# Editing a helical minibinder against a Butyrivibrio DUF5082 protein

The binder covers a helical face of a DUF5082 domain-containing protein from Butyrivibrio. This surface combines leucine, isoleucine, methionine and phenylalanine side chains with polar and acidic ones. The starting design is a 63-residue minibinder that lays two helices against it.

Target sequence: MGHQIVTKELRERPEIREKIDNCQNLIDTLTECKEAADGYQSSADSAVESCNTVVYEECEYLSGIYHDDIYIPYRDGFFEDIGTLDEGCATMFGEIDEIIEFLEEMISELEKDLYEEVEVVHWIYDD

Starting design: MSKEEIEEILERAKKRNKKELREVIKPYVLDPDGDKDDVLKRILWIILRNFFLVRALRREERR

The predicted pose of the binder on its target:
């Protein structure tokens, strides 16, 4: 002869968990992209600093029309191009950060409804 | 074009991107069969559009 025991357990709602996983997968991918791009931005900053050092030393030794009318305008154009690249990367990082914040807000809202109470039936049999 | 006008254009583009990105992301995360690669391509395109806008406007400021 057996008898029935019913318990109440909390279980995750699978449709909510899947949505949270979608958010987290995007966050992880975007974070990896940002980390990879951060290395490129640091390299660009170092290249600009190295160019500034070389240009300063050349300004001490260069003079005349070549320096003023050809070298300086070319140098300044180069530094501006690097600067616009650096600004563009910073803008992209800011937008990625805002996306991650939005995804984290969505996860927080989804977590409020993640669990549901279910009944579990157990049969216990006497020997 | 003045520096102030360029900064205003860039700020408006940033706000537009924020709205557009949320509209692209929300349907994907709510759809159990969503395609991650497709949404990532759309996100990257929207972000890259502003990257090129920054470059174009800073080049115009230089002229």

All structures and binding outcomes described here are computed rather than measured. Each variant is built on the template, the best design so far, and its edits are carried forward only if it is predicted to bind better. Edits always refer to binder residues.

## Asn17Glu, Leu44Phe and Arg55Gln

With these edits installed, the binder is predicted to be about equivalent to the template. Phe44 reaches target Leu30, Met92 and Ile96, where leucine makes no steady contact. Glu17 trades a hydrogen bond to target Glu95 for a nearby like charge, and Gln55 only grazes the target. The nonpolar gain may offset the polar loss.

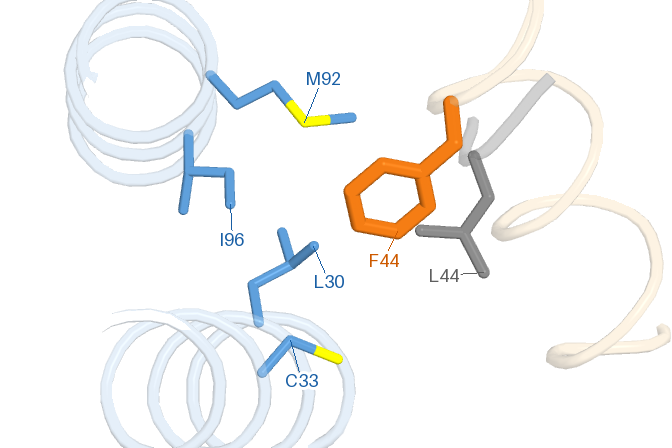
Leu44Phe beside target Leu30, Cys33, Met92 and Ile96, with the old side chain gray, the new one orange and target residues blue. In every panel, a dashed line is a polar contact in that particular model; only those that persist from model to model count as bonds in the text.

## Leu40Ala and Arg55Gln

The binder bearing this pair is expected to stick far less well than the template. Leu40 rests on target Leu26 and Thr29, which alanine hardly reaches, while Gln55 meets target Thr84. Binder Val39, Ile43 and Leu44 gain contacts as binder Asn17 and Ile25 lose some. This mixed exchange does not explain so large a drop.

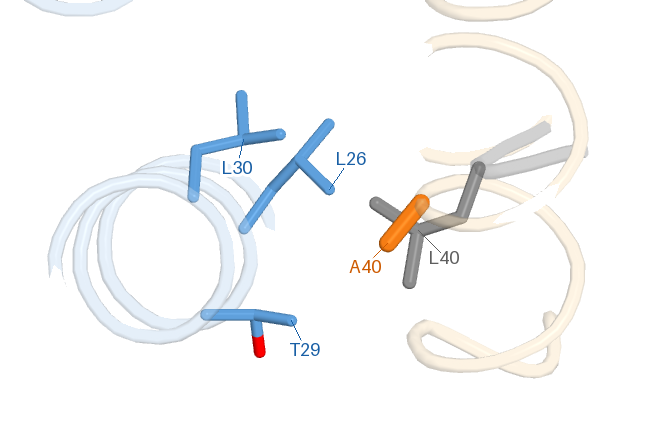
Leu40Ala beside target Leu26, Thr29 and Leu30.

## Leu30Trp, Lys36Ser and Arg58Tyr

Predicted binding strength for this variant is lower than for the template. Trp30 gains contact with target Lys19, Met106 and Leu110. However, Ser36 loses lysine's hydrogen bond to target Thr29, and uncharged Tyr58 cannot keep arginine's salt bridge with target Glu87. These losses may outweigh the added aromatic surface.

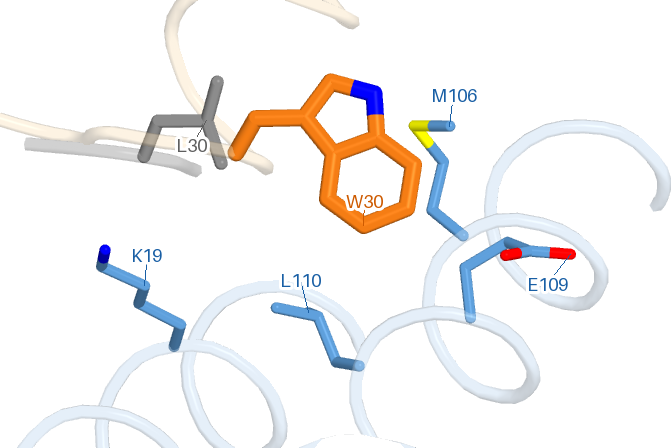
Leu30Trp beside target Lys19, Met106, Glu109 and Leu110.

## Pro32Gly, Lys36Ala and Leu40Ala

In the predictions, this variant performs better than the template and replaces it. Ala36 sits against target Asn25 and Leu26, giving up lysine's bond to Thr29, while Ala40 and the loop residue Gly32 touch the target only lightly. Binder Val39 gains target Leu26, binder Ile43 gains target Leu30, and binder Tyr28 adds a backbone hydrogen bond to target Asn22.

Smaller side chains may let the second helix settle closer. Leu40Ala also appears in a much weaker variant, so its effect probably depends on the accompanying edits.

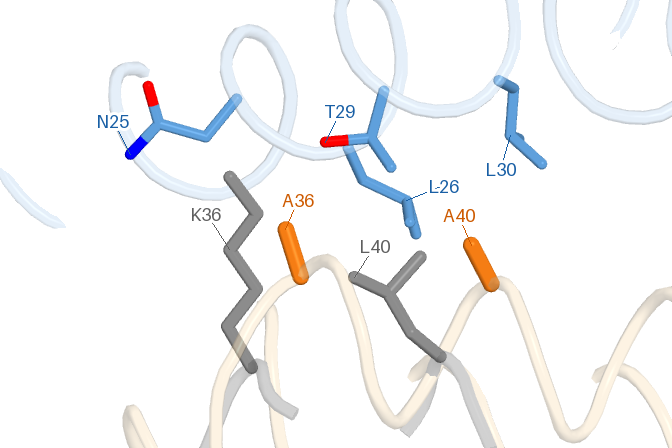
Lys36Ala and Leu40Ala beside target Asn25, Leu26, Thr29 and Leu30.

## Phe51His and Arg55Tyr

With these edits installed, the model predicts an inferior binder. In the new template, Phe51 lies across target Thr84, Glu87, Gly88 and Thr91, whereas the smaller, more polar histidine meets Gly88 and Met92. Tyr55 still touches target Thr84 but lacks arginine's hydrogen bond. Either change could loosen this end of the helix.

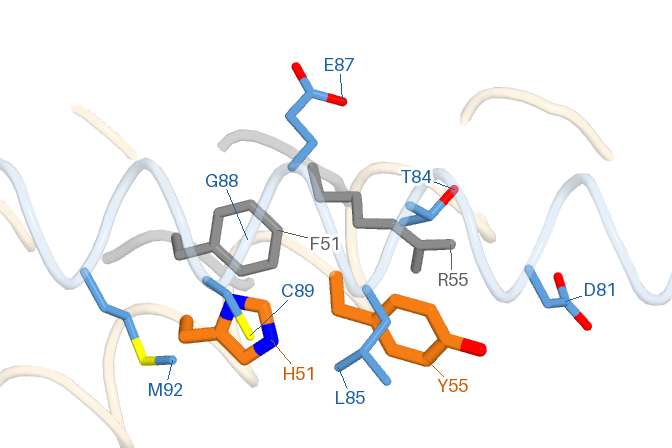
Phe51His and Arg55Tyr near target Thr84, Glu87, Gly88 and Met92.

## Tyr28Ser, Ala40Met and Arg55Glu

The binder carrying these edits is predicted to stick far less well than the template. It cannot be placed reliably on the target, so its contacts are unknown. Plausible liabilities are removing the ring that rests on target Asn22, restoring bulk at binder position 40, and bringing a negative charge toward an acidic region.

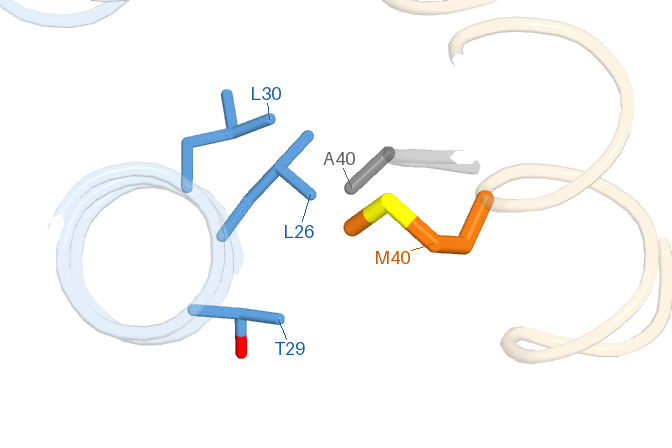
Ala40Met beside target Leu26, Thr29 and Leu30.

## Leu44Lys, Phe52His and Arg55Asn

Computed binding strength for this variant is far below the template's. Leu44 nestles against target Cys33, Met92 and Ile96, whereas lysine makes no steady contact, probably because its charge suits that nonpolar patch poorly. Asn55 loses the hydrogen bond to target Thr84. Binder position 52 has no steady contact before or after.

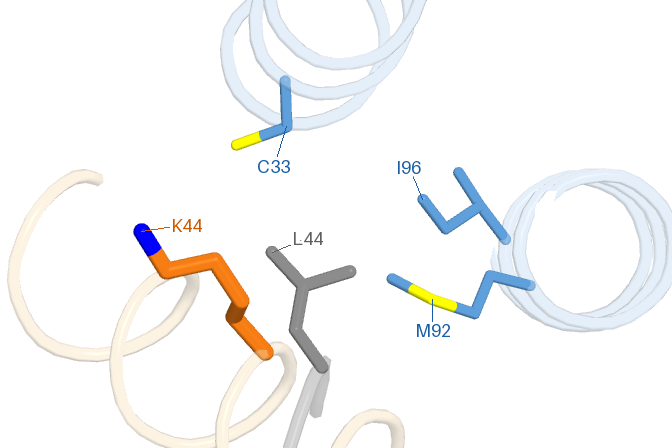
Leu44Lys beside target Cys33, Met92 and Ile96.

## Tyr28Thr and Val39Ala

This variant is predicted to perform far worse than the template. Thr28 only brushes target Asn22, and the backbone hydrogen bonds to that residue from binder positions 28 and 29 disappear. Ala39 still meets target Leu26. The tyrosine may help hold the backbone in place, although the second edit could also contribute.

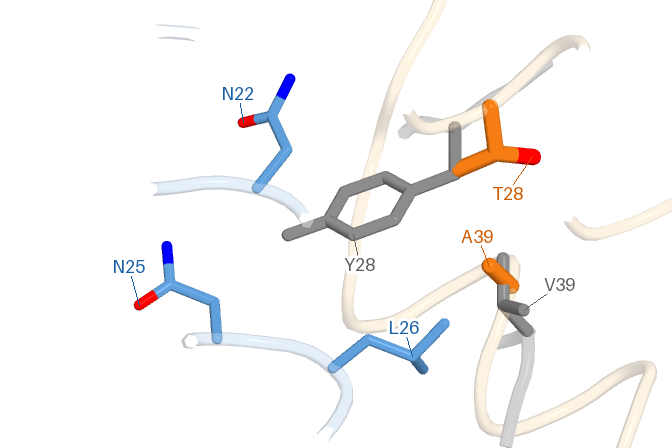
Tyr28Thr and Val39Ala beside target Asn22, Asn25 and Leu26.

## Arg22Gly and Ile47Val

With this pair installed, the binder is expected to be inferior. Gly22 loses arginine's contact with target Phe102, and glycine tends to destabilize helices. Val47 keeps target Met92 and Glu95, but binder Leu44 loses Met92, suggesting a looser fit nearby.

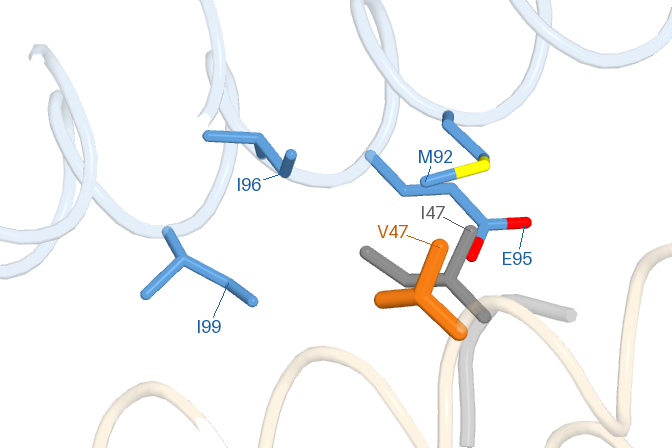
Ile47Val beside target Met92, Glu95, Ile96 and Ile99.

## Leu30Gln and Ile47Phe

The binder bearing these edits is modelled as sticking far less well than the template. Gln30 loses leucine's faint contact with target Met106. Phe47 adds target Ile96 and Ile99 to Met92 and Glu95, yet binder Ala36, Leu44 and Phe51 each lose a partner. The rigid ring may gain its contacts by displacing the helix.

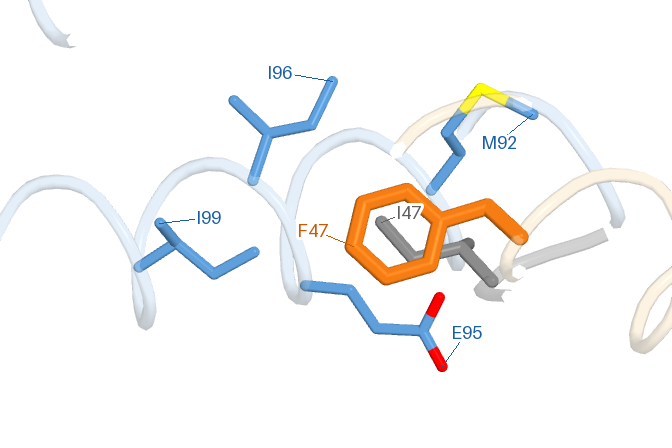
Ile47Phe beside target Met92, Glu95, Ile96 and Ile99.

## Ala36Met, Leu44Ile and Ile47Val

Predicted binding strength for this variant is much lower than the template's. Met36 meets target Thr29 instead of Asn25 and Leu26. Ile44 only skims the patch that leucine occupies, and Val47 keeps just target Met92. Both branch close to the backbone and may reach too little of this surface, a loss that new polar contacts elsewhere apparently cannot repair.

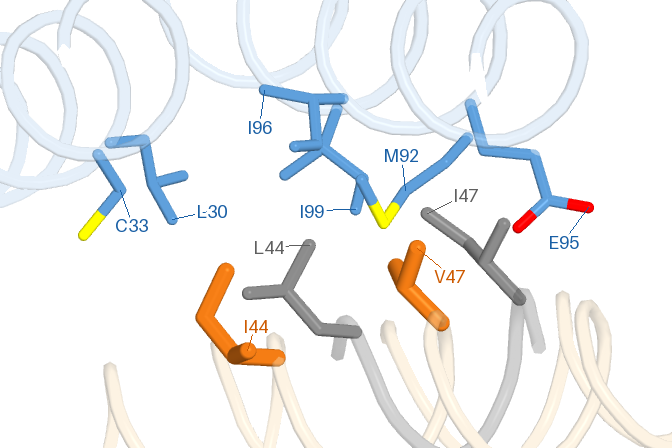
Ile47Val and Leu44Ile beside target Leu30, Cys33, Met92 and Ile96.

## Lys15Arg, Ile43Leu and Ile47Met

This variant performs about on par with the template in the predictions. Leu43 keeps target Leu30 and exchanges Leu26 for Ile99, while Met47 extends to target Ile96. Flexible methionine may adapt to the site without crowding it. Binder position 15 makes no steady contact in either form.

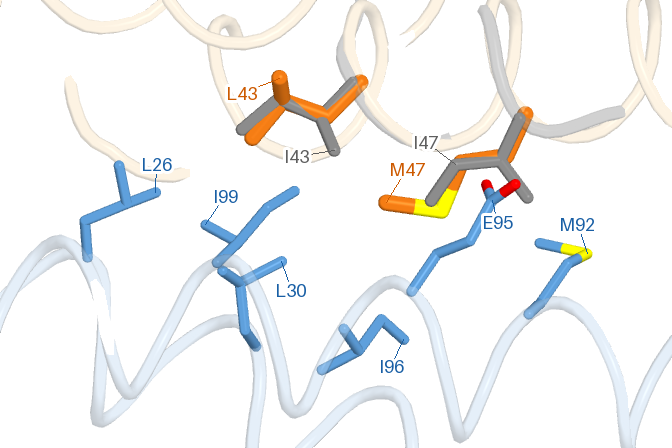
Ile47Met and Ile43Leu beside target Leu26, Leu30, Met92, Ile96 and Ile99.

## Ala36Trp and Ile43Phe

With these edits installed, the predicted binder is far inferior, and no dependable bound arrangement emerges. In the template, Ala36 and Ile43 lie against the target helix carrying Asn25, Leu26 and Leu30. Large rings at these positions probably obstruct close approach, though their effects cannot be separated.

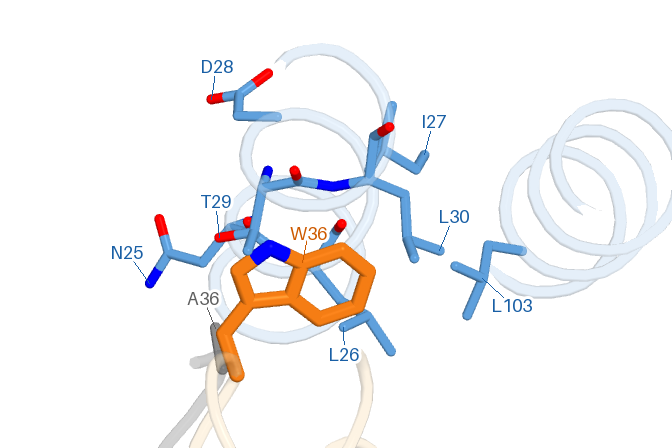
Ala36Trp, with the variant laid onto the earlier design's pose, near target Asn25, Leu26, Thr29 and Leu30.

## Arg12Ala, Ile43Leu and Ile47Met

The binder carrying these edits is predicted to stick about as well as the template. Leu43 adds target Ile99, and Met47 adds target Ile96 and Ile99, while binder position 12 stays clear of the interface. The extra contacts bring no evident benefit, perhaps because the isoleucines already fill the space adequately.

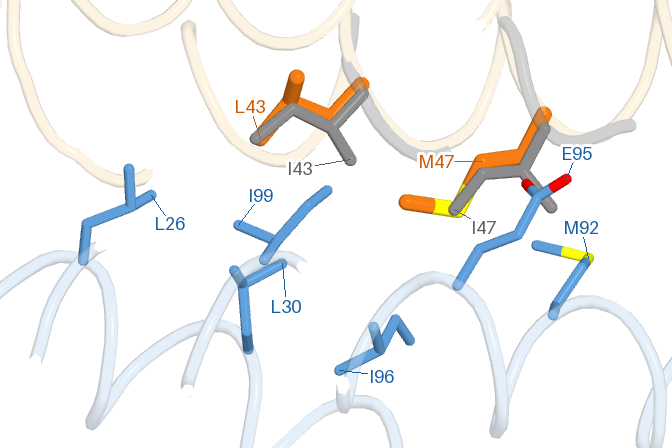
Ile47Met and Ile43Leu beside target Leu26, Leu30, Met92, Ile96 and Ile99.

## Ile25Tyr and Ala36Leu

Computed binding strength for this variant is roughly level with the template's. Tyr25 extends beyond target Leu26 to Ile99, Phe102 and Leu103, and Leu36 adds target Thr29. Binder Val29 loses its backbone bond to target Asn22 and binder Val39 leaves target Leu26, possibly cancelling the gains. Position 36 can thus accept more than alanine, at least here.

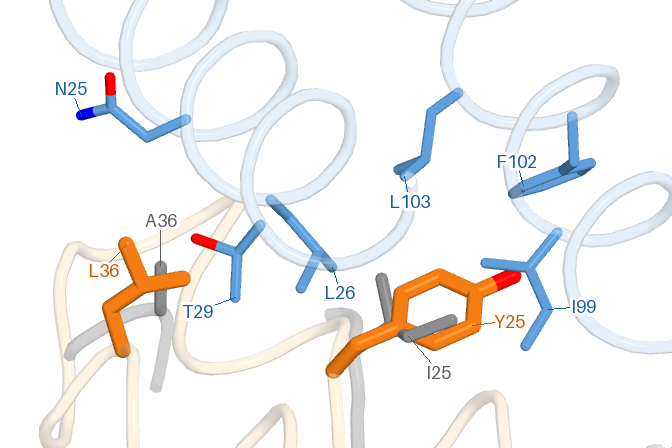
Ile25Tyr and Ala36Leu beside target Asn25, Leu26, Thr29, Ile99, Phe102 and Leu103.

## Asn17Glu and Leu21Phe

This variant is predicted to perform better than the template and takes its place. Phe21 rests on target Ile99, as leucine does, and its broader ring may cover that residue more fully. Glu17 brings a like charge near target Glu95, but this template's asparagine has no steady contact to lose, and glutamate generally favors helices more. The contacts alone do not explain the gain, and neither edit is tested separately.

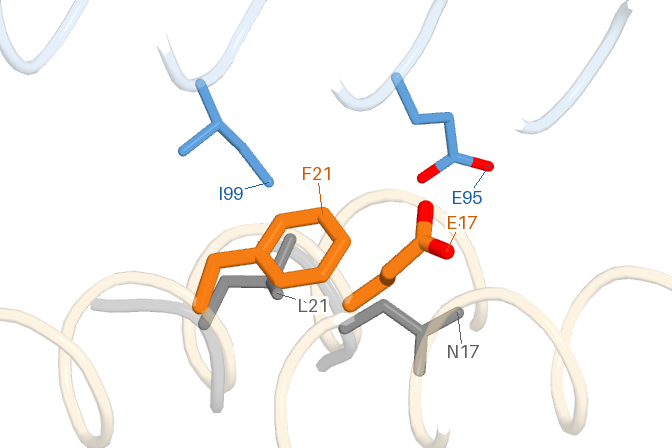
Leu21Phe and Asn17Glu beside target Glu95 and Ile99.

## Ile43Leu, Ile47Met and Glu61Ala

With these edits installed, the binder is expected to be about equivalent. Leu43 keeps target Leu30 and Ile99, Met47 again adds target Ile96, and binder position 61 has no steady contact. The leucine and methionine pair appears interchangeable with the isoleucines on this template too.

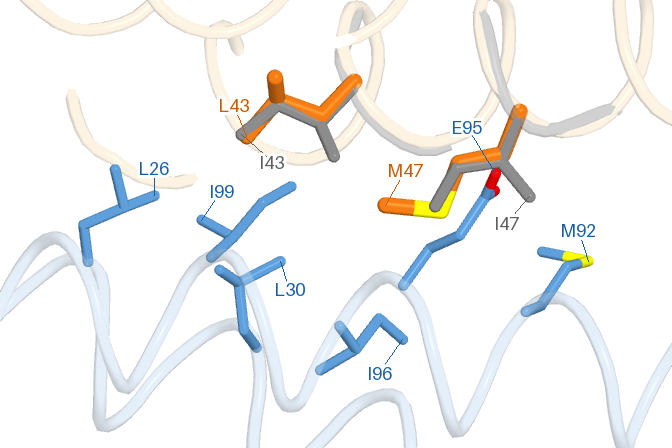
Ile47Met and Ile43Leu beside target Leu26, Leu30, Met92, Ile96 and Ile99.

## Arg22His and Lys26Tyr

The binder bearing this pair is predicted to stick about as well as the template. His22 preserves the contact with target Phe102, and Tyr26 reaches target Phe102 and Met106, where lysine has no steady partner. These contacts may be too peripheral to add much.

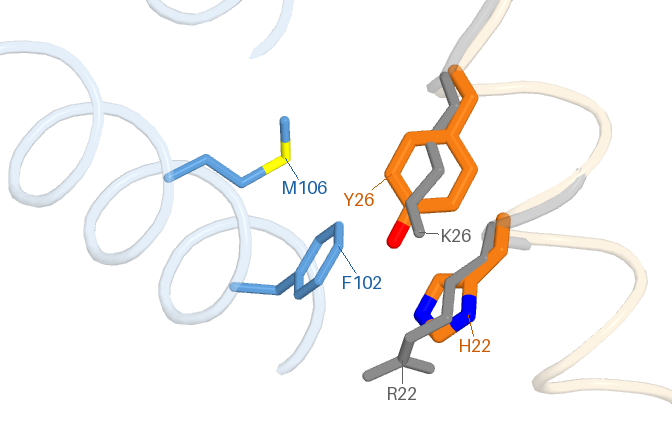
Lys26Tyr and Arg22His beside target Phe102 and Met106.

## Glu17Ser, Leu30His and Ala36Asn

Predicted binding strength for this variant is lower than for the template. Ser17 removes the like charge near target Glu95, His30 meets target Met106, and Asn36 hydrogen-bonds to target Thr29 and the backbone of Leu26. However, binder Ile25, Leu44 and Phe51 lose target Leu26, Met92 and Glu87, respectively. The new bonds may not repay that disturbance or the cost of shedding water from asparagine.

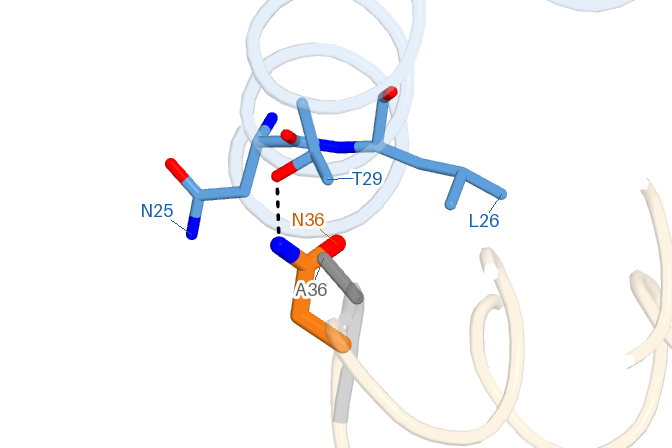
Ala36Asn beside target Asn25, Leu26 and Thr29.

## The final design

The best design carries Asn17Glu, Leu21Phe, Pro32Gly, Lys36Ala and Leu40Ala. It is predicted to bind better than the starting design, with a confidently modelled interface.

Final design: MSKEEIEEILERAKKREKKEFREVIKPYVLDGDGDADDVAKRILWIILRNFFLVRALRREERR

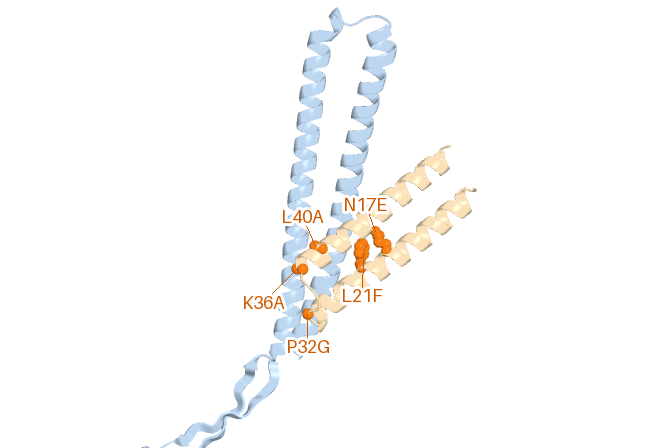
The final complex, with the target pale blue, the binder pale orange and side chains that differ from the start as orange spheres.

## What the target wants from a binder

The predictions favor medium-sized nonpolar side chains at binder positions 43, 44 and 47, facing target Leu30, Cys33, Met92, Ile96 and Ile99. Isoleucine, leucine and isoleucine serve well there, as does Leu43 paired with Met47. Alanines at binder positions 36 and 40, alongside Gly32, suit the approach to target Asn25, Leu26 and Thr29, with binder Val39 resting on Leu26.

On the first helix, the favored binder has Phe21 against target Ile99, accompanied by Glu17, and arginine or histidine at position 22 against target Phe102. Binder Ile25 covers target Leu26, and binder Tyr28 and Val29 hold target Asn22 through backbone hydrogen bonds. Toward the far end of the second helix, binder Phe51 lies over target Gly88 and binder Arg55 bonds to target Thr84.

Because edits come in groups, the cautions are provisional. The predictions disfavor variants that shrink binder Tyr28, put lysine or isoleucine at 44, put valine or phenylalanine at 47, or place large rings at both 36 and 43. Extra contacts alone do not reliably improve predicted binding, particularly when existing ones are lost in exchange.